Fitting a minibinder to the strand edge of an ACT domain

The open edge of a beta sheet poses a mixed chemical problem. Its backbone offers hydrogen bonds, but a partner must also suit the side chains around it. On this target, an ACT domain-containing protein from the Asgard group, that means leucines and alanines on one side, and arginines and a glutamate beside more nonpolar surface on the other.

Target sequence: MELSEIVRISEKGELVIPQHIMDSVGIVEKMHVIIRADVNNREIRIIPFTTSEGNLVEFKITLADMPGALAKCAAFLSEHGLNLVASESRTIQHGEIAHWYVIADISNCKENIRDLCKKLKNKGLATEVVCSSIH

Starting binder: MTEEELYQKKLLKIIEEYEELTKDSKGYKRLIWYRLGDYIIAEFHWKDKNGKIKSKLVIEKIN

Folding the sequences together gives this model.
Amino acid sequence: MELSEIVRISEKGELVIPQHIMDSVGIVEKMHVIIRADVNNREIRIIPFTTSEGNLVEFKITLADMPGALAKCAAFLSEHGLNLVASESRTIQHGEIAHWYVIADISNCKENIRDLCKKLKNKGLATEVVCSSIH
Amino acid sequence: MTEEELYQKKLLKIIEEYEELTKDSKGYKRLIWYRLGDYIIAEFHWKDKNGKIKSKLVIEKIN
Repeated sequence: MELSEIVRISEKGELVIPQHIMDSVGIVEKMHVIIRADVNNREIRIIPFTTSEGNLVEFKITLADMPGALAKCAAFLSEHGLNLVASESRTIQHGEIAHWYVIADISNCKENIRDLCKKLKNKGLATEVVCSSIH
Repeated sequence: MTEEELYQKKLLKIIEEYEELTKDSKGYKRLIWYRLGDYIIAEFHWKDKNGKIKSKLVIEKIN
């Protein structure tokens, strides 16, 4: 079933999503969403995901050029207590460099996040790792 | 096995499936996944060896 409504974006670029549309897709207040632009089709997807109001960190990871690097990185983070709740991975030009953006709940992580990032690089799983808090 | 351990196990299997399906892709590949309630939702997008754009939707129940 497809719902539609015409809405106007404000002068500040704000969009108020009609409540019945939010209800139908399961978006509630305080929920984090992923916003993806499909530039070719001129569309924006708003993708809900389940997380708690916890310590969320976004990792921006440049994966090493090796087989299974993505799965190995994900397993490493999960083994260290990170709850991975949403991500996007994509290759860039010529398929040689892969970027991985992952959102993790770090509430149960036993190690310092900076030390984990160093370990990812030292194990040869990632060439670059940047982390930042999500508000 | 706890729900969290089951979630992590199923998530890693999905990532491994993505890597296996896309191992011969040379140009473009993308994985998007997120947790939604009791489900993992994943989208695979890739260009196969013939240059054709392929996609797969995975909906995996955690419990």

The 63-residue binder lays its first strand along target V85 to T91, and its helix against the target helix bearing L70, A71 and A74. All structures and outcomes here come from a prediction model, not from measurement, and real binding may differ.

Q: What does E16L/G27T do, changing the binder's helix and the loop after it?

A: No real difference in binding is expected. L16 meets target A71 more fully than the glutamate does, while T27 trades a backbone hydrogen bond to target T91 for contact with Q93. Gain and loss may cancel, and neither change is kept.

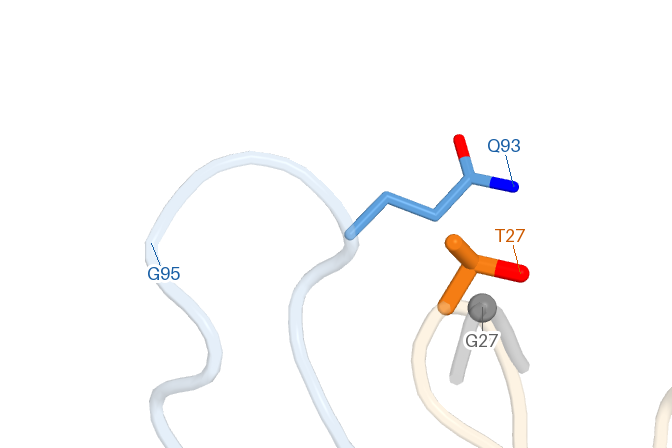
G27T beside target Q93 and G95, with the old side chain gray, the new one orange and target residues blue. Only one of the repeated predictions is pictured each time, with dashes for its possible hydrogen bonds; the text counts only contacts that most of the models share.

Q: What about W33L, in the binder's first strand?

A: Predicted binding stays about level, and W33 remains. Leucine keeps the backbone pairing with target S87 but gives up tryptophan's side-chain hydrogen bond to it and its contacts along L84 to S87. The large ring apparently brings little net benefit.

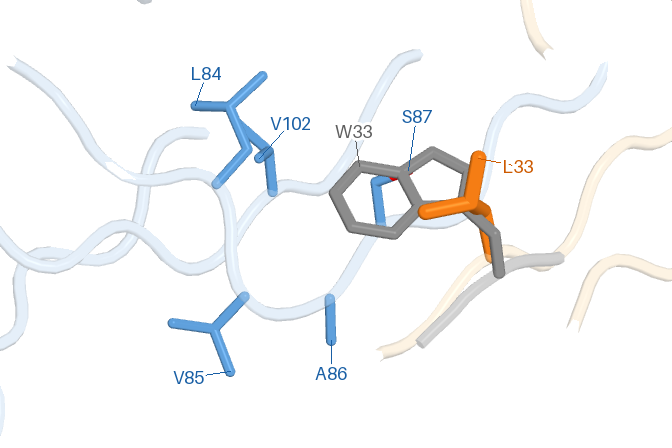
W33L with target L84 to S87 and V102.

Q: How does Y18Q, in the helix, fare?

A: This design is expected to be a weaker binder. The tyrosine rests against target L70, whereas glutamine finds no lasting partner. A polar amide is probably a poor substitute for a ring covering a leucine.

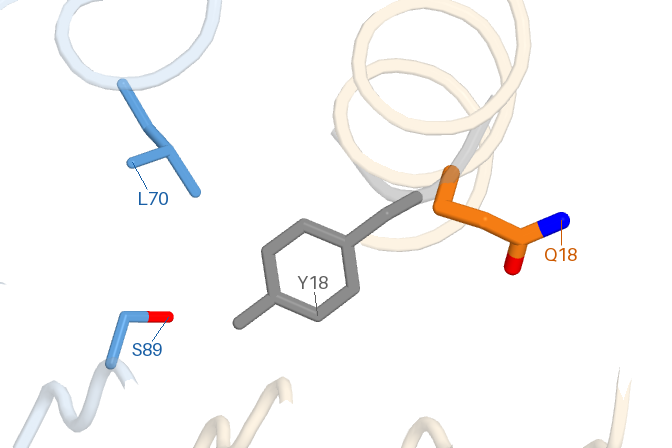
Y18Q near target L70 and S89.

Q: And Y34V, in the first strand?

A: A weaker binder is expected. Valine still touches target I47 and A86, as tyrosine does, and even adds F49, so the contacts alone do not explain the loss.

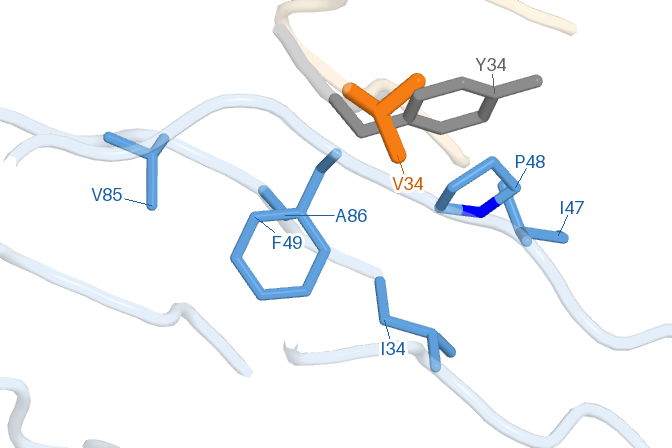
Y34V among target I47, F49 and A86.

Q: What happens with W33L/R35F, both in that strand?

A: The pair is expected to make a weaker binder. L33 again sheds the tryptophan's side-chain contacts. F35 leans on target V85 but loses the backbone pairing that R35 has with it. Since W33L alone is neutral, suspicion falls on R35F or the combination.

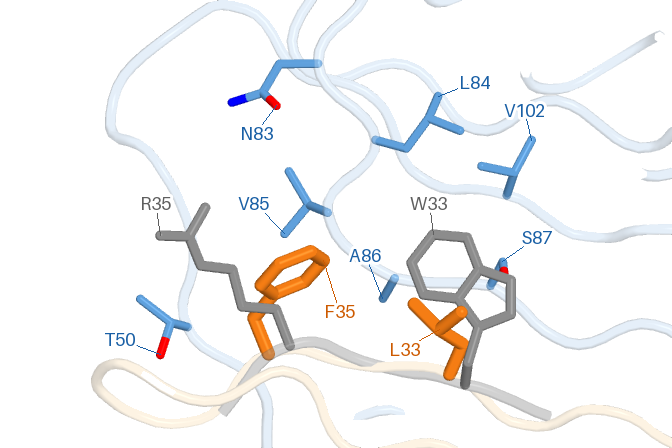
W33L/R35F with target T50 and N83 to S87.

Q: What comes of E19M/L36H, in the helix and first strand?

A: Binding is predicted to weaken. Methionine stays against target L70 but cannot reproduce glutamate's hydrogen bond to its backbone, and loses contact with G68. Binder position 36 meanwhile shifts from target P48 to I47. Either change could be responsible.

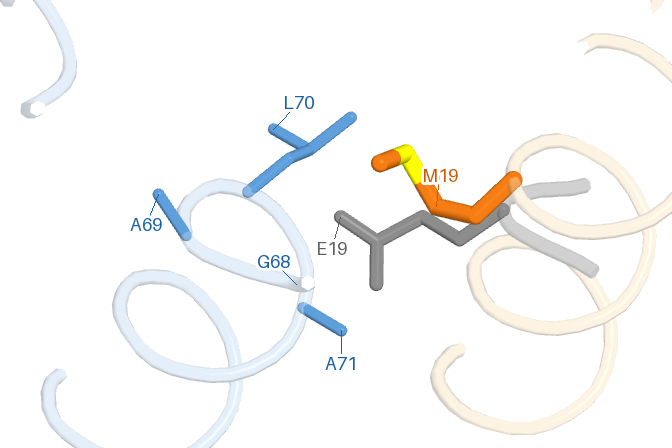
E19M beside target G68 to A71.

Q: How does the first strand take I32R?

A: The result is expected to be a weaker binder. Like isoleucine, arginine lies against target R36 and E88, but it brings a positive charge close to target R36 and R45. Repulsion is the likely cost.

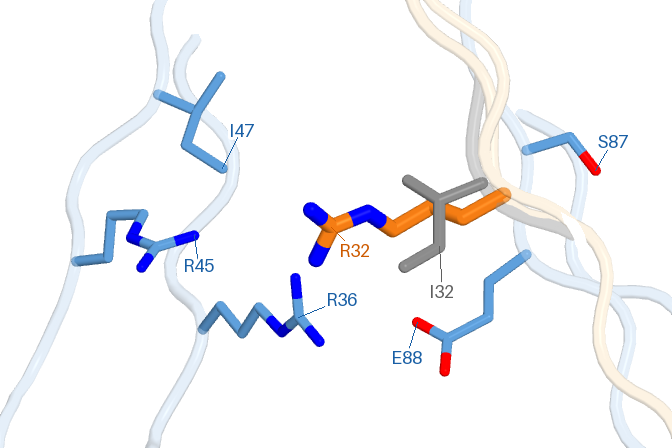
I32R with target R36, R45 and E88.

Q: What does Y28S do in the loop before that strand?

A: The design is expected to bind much as before and is not kept. Tyrosine only grazes target T91, and serine only grazes T91 and Q93, so there seems to be little to lose.

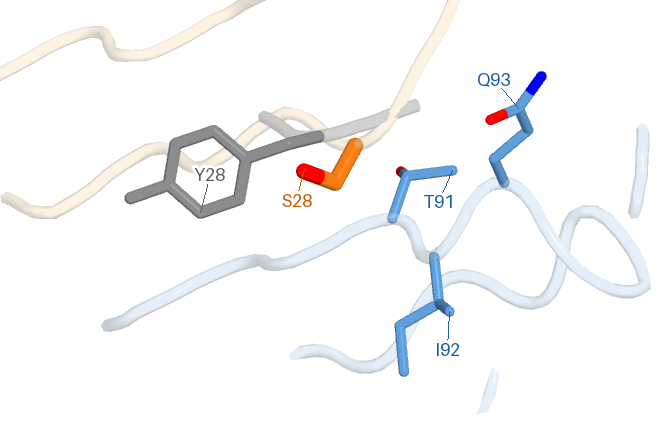
Y28S near target T91, I92 and Q93.

Q: What about E16A/E43L, in the helix and second strand?

A: This is expected to be a weaker binder. E16 has only a faint contact with target A71 to give up, but E43 forms salt bridges with target R36 and R45 that leucine cannot. Their loss is the more plausible cause, though neither change is tested alone.

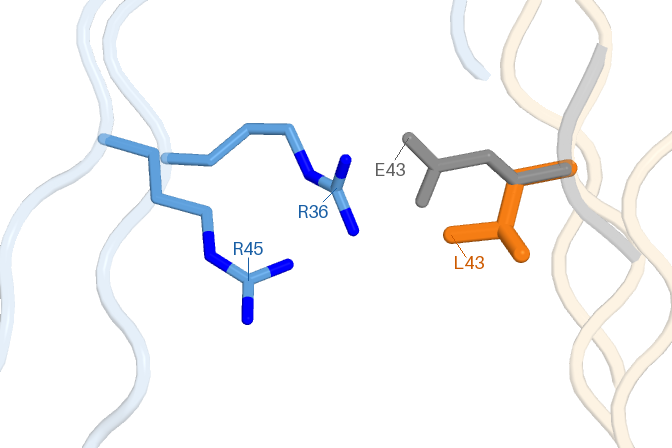
E43L opposite target R36 and R45.

Q: How does I15L, in the helix, compare?

A: Predicted binding is essentially unchanged, so I15 stays. Both isomers nestle against target L70 and A71, suggesting that this nonpolar patch is not fussy about where the side chain branches.

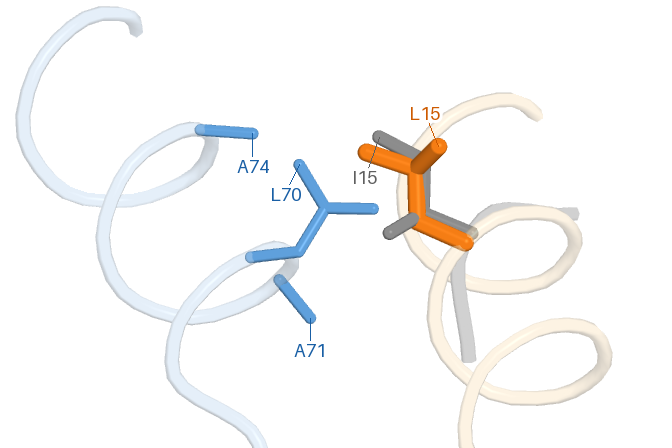
I15L with target L70, A71 and A74.

Q: What follows from Y28S/Y34M, in the loop and first strand?

A: A far weaker binder is expected. The model cannot place it reliably on the target, so there are no new contacts to read. Y28S alone is tolerated, which points to the removal of Y34 from target I47 and A86, or to the two changes interacting.

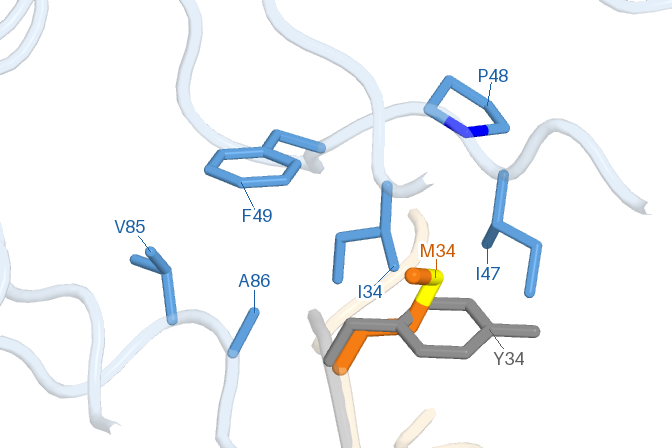
Y34M with target I47, F49 and A86.

Q: And Y28E/G37D, in the loops at either end of the first strand?

A: This design is expected to be a stronger binder. Where tyrosine hardly reaches the target, E28 forms a salt bridge with target R90 and touches Q93. D37 keeps glycine's backbone hydrogen bond to target T50. The new charge pair is a likely explanation, but the two changes are not separated. Both carry forward, replacing the start as the best design so far.

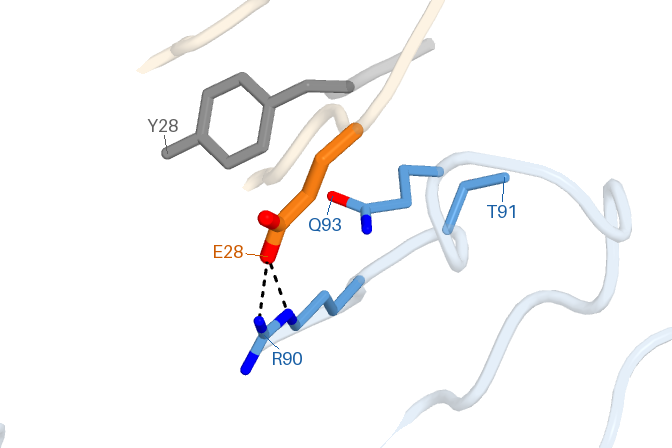
Y28E with target R90, T91 and Q93.

Q: What does E19T/R35Y, in the helix and first strand, do to that design?

A: It is expected to give a weaker binder. E19 hydrogen bonds to the backbone of target A69, L70 and A71, while the shorter threonine merely brushes this area. Y35 preserves the backbone pairing with target T50 and V85, so E19T looks the likelier cause, without being isolated.

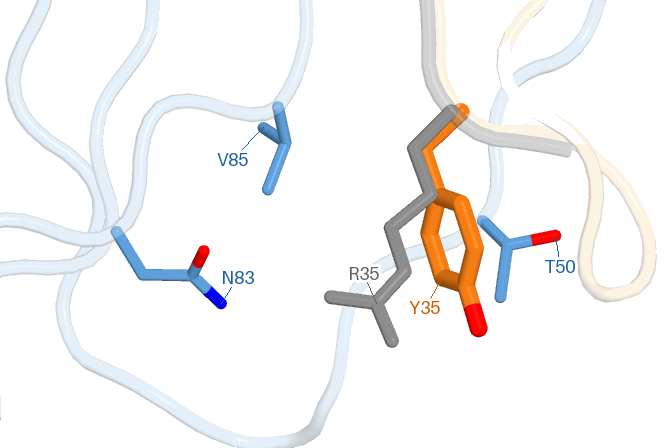
R35Y near target T50, N83 and V85.

Q: What happens when Y34F removes a hydroxyl from the first strand?

A: Weaker binding is predicted. The ring still meets target I34 and A86 but exchanges target I47 for R36. With valine and methionine also faring poorly, the site may prefer tyrosine's ring and polar tip together, although no hydrogen bond to the target accounts for this.

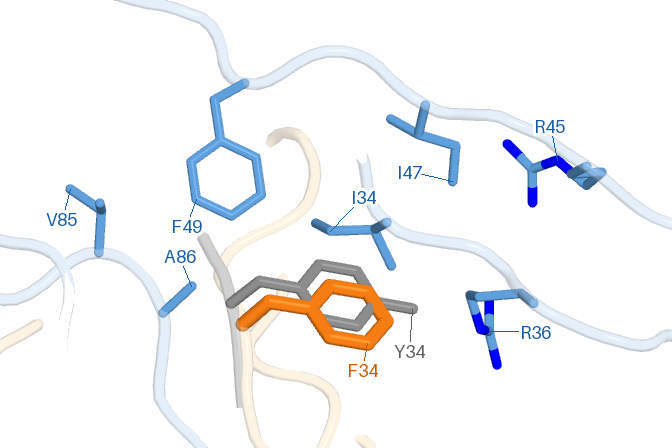
Y34F among target I34, R36, I47 and A86.

Q: How does W33H, one position earlier, fare?

A: It is expected to be a much stronger binder. Histidine keeps tryptophan's hydrogen bonds with target S87 and its contact with L84 and A86, and adds side-chain hydrogen bonds to the backbone of L84 and S87. Elsewhere, binder L11 settles against target L84, and the backbone of binder S25 bonds to target H94. Leucine brings no gain here, so smaller size alone seems insufficient; a compact ring with two nitrogens probably suits the exposed backbone. W33H joins the best design so far.

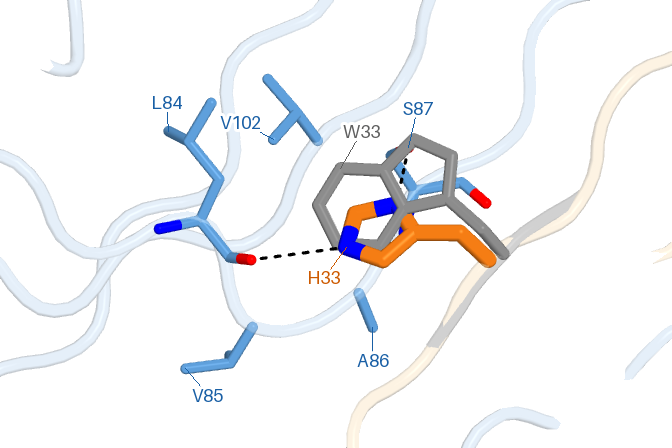
W33H alongside target L84 to S87 and V102.

Q: What does Y18G do in the helix?

A: A weaker binder is the expected result. Glycine has no side chain to cover target L70, echoing the loss with glutamine. It may also make the helix less stable.

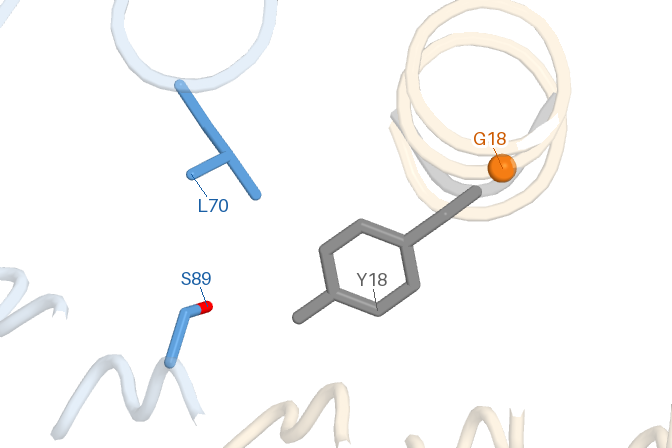
Y18G near target L70 and S89.

Q: What about its helix neighbor, with E19L?

A: This design is expected to bind more weakly. Leucine touches target A71 but loses the contact with G68 and L70 and the hydrogen bonds to the L70 and A71 backbone. Glutamate probably caps the start of the target helix, where free backbone NH groups welcome a carboxylate. That would fit the methionine and threonine designs too.

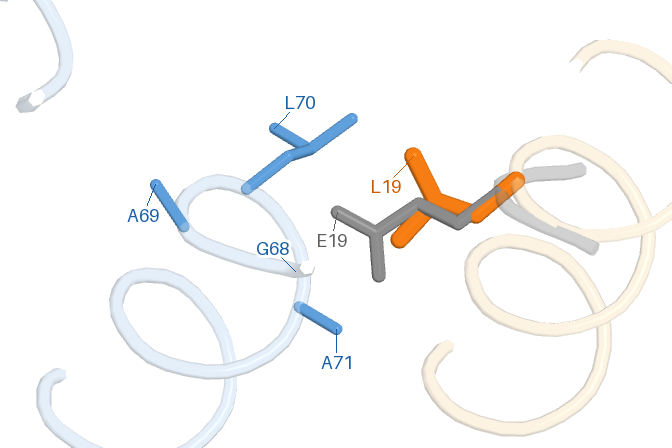
E19L beside target G68 to A71.

Q: How does E4Q, early in the helix, compare?

A: Expected binding is about the same, and E4 is retained. Both side chains touch target N83 and hydrogen bond to N108, so the charge seems dispensable. Glutamine's added bond to the backbone of target G81 brings no clear benefit.

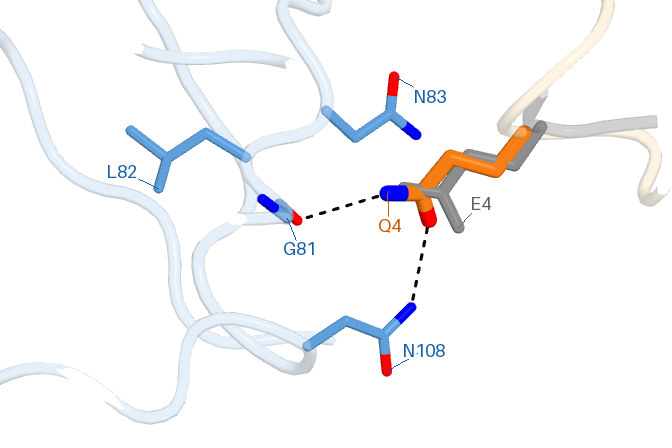
E4Q with target G81, N83 and N108.

Q: What comes of Q8N/I32T, in the helix and first strand?

A: Neither a stronger nor a weaker binder is expected, and the pair is set aside. N8 still meets target S78 but loses glutamine's hydrogen bond to the L82 backbone. T32 touches target R36 and E88 as isoleucine does, and is perhaps tolerated because, unlike arginine, it is small and uncharged.

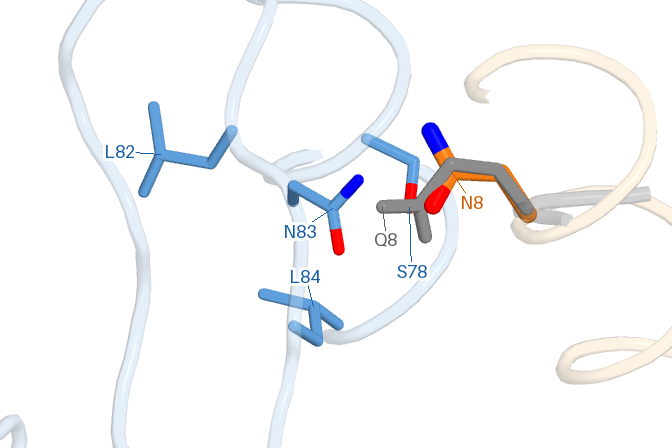
Q8N near target S78 and L82 to L84.

The best design overall carries Y28E/W33H/G37D. It is expected to be a much stronger binder than the start, and its interface is predicted with confidence.

Final binder: MTEEELYQKKLLKIIEEYEELTKDSKGEKRLIHYRLDDYIIAEFHWKDKNGKIKSKLVIEKIN

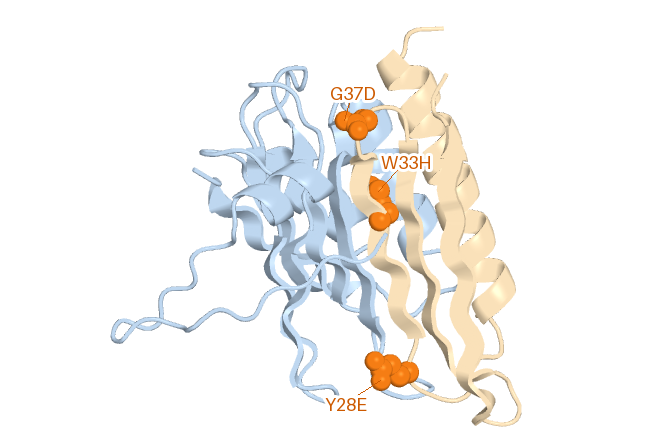
The final complex, with the target pale blue, the binder pale orange and the Y28E/W33H/G37D side chains as orange spheres.

For this target, the predictions favor a binder strand, here positions 29 to 35, that pairs its backbone with target V85 to T91. Histidine at binder position 33 gives the clearest gain, apparently by bonding to the target backbone through its side chain as well. Position 34 does best as tyrosine, near target I47 and A86. On the binder helix, the favored pattern is a nonpolar residue at 15 and tyrosine at 18 against target L70, with glutamate at 19 reaching the start of the target helix.

Around the target's arginines, the predictions lean toward acidic partners: binder E28 for target R90 and binder E43 for target R45, though both rest on paired changes. Binder positions 4, 8 and 16 appear more forgiving. The things to avoid are a positive charge at 32, loss of the ring at 18 or the carboxylate at 19, even a conservative replacement of Y34, and probably anything at 35 that disturbs the backbone pairing.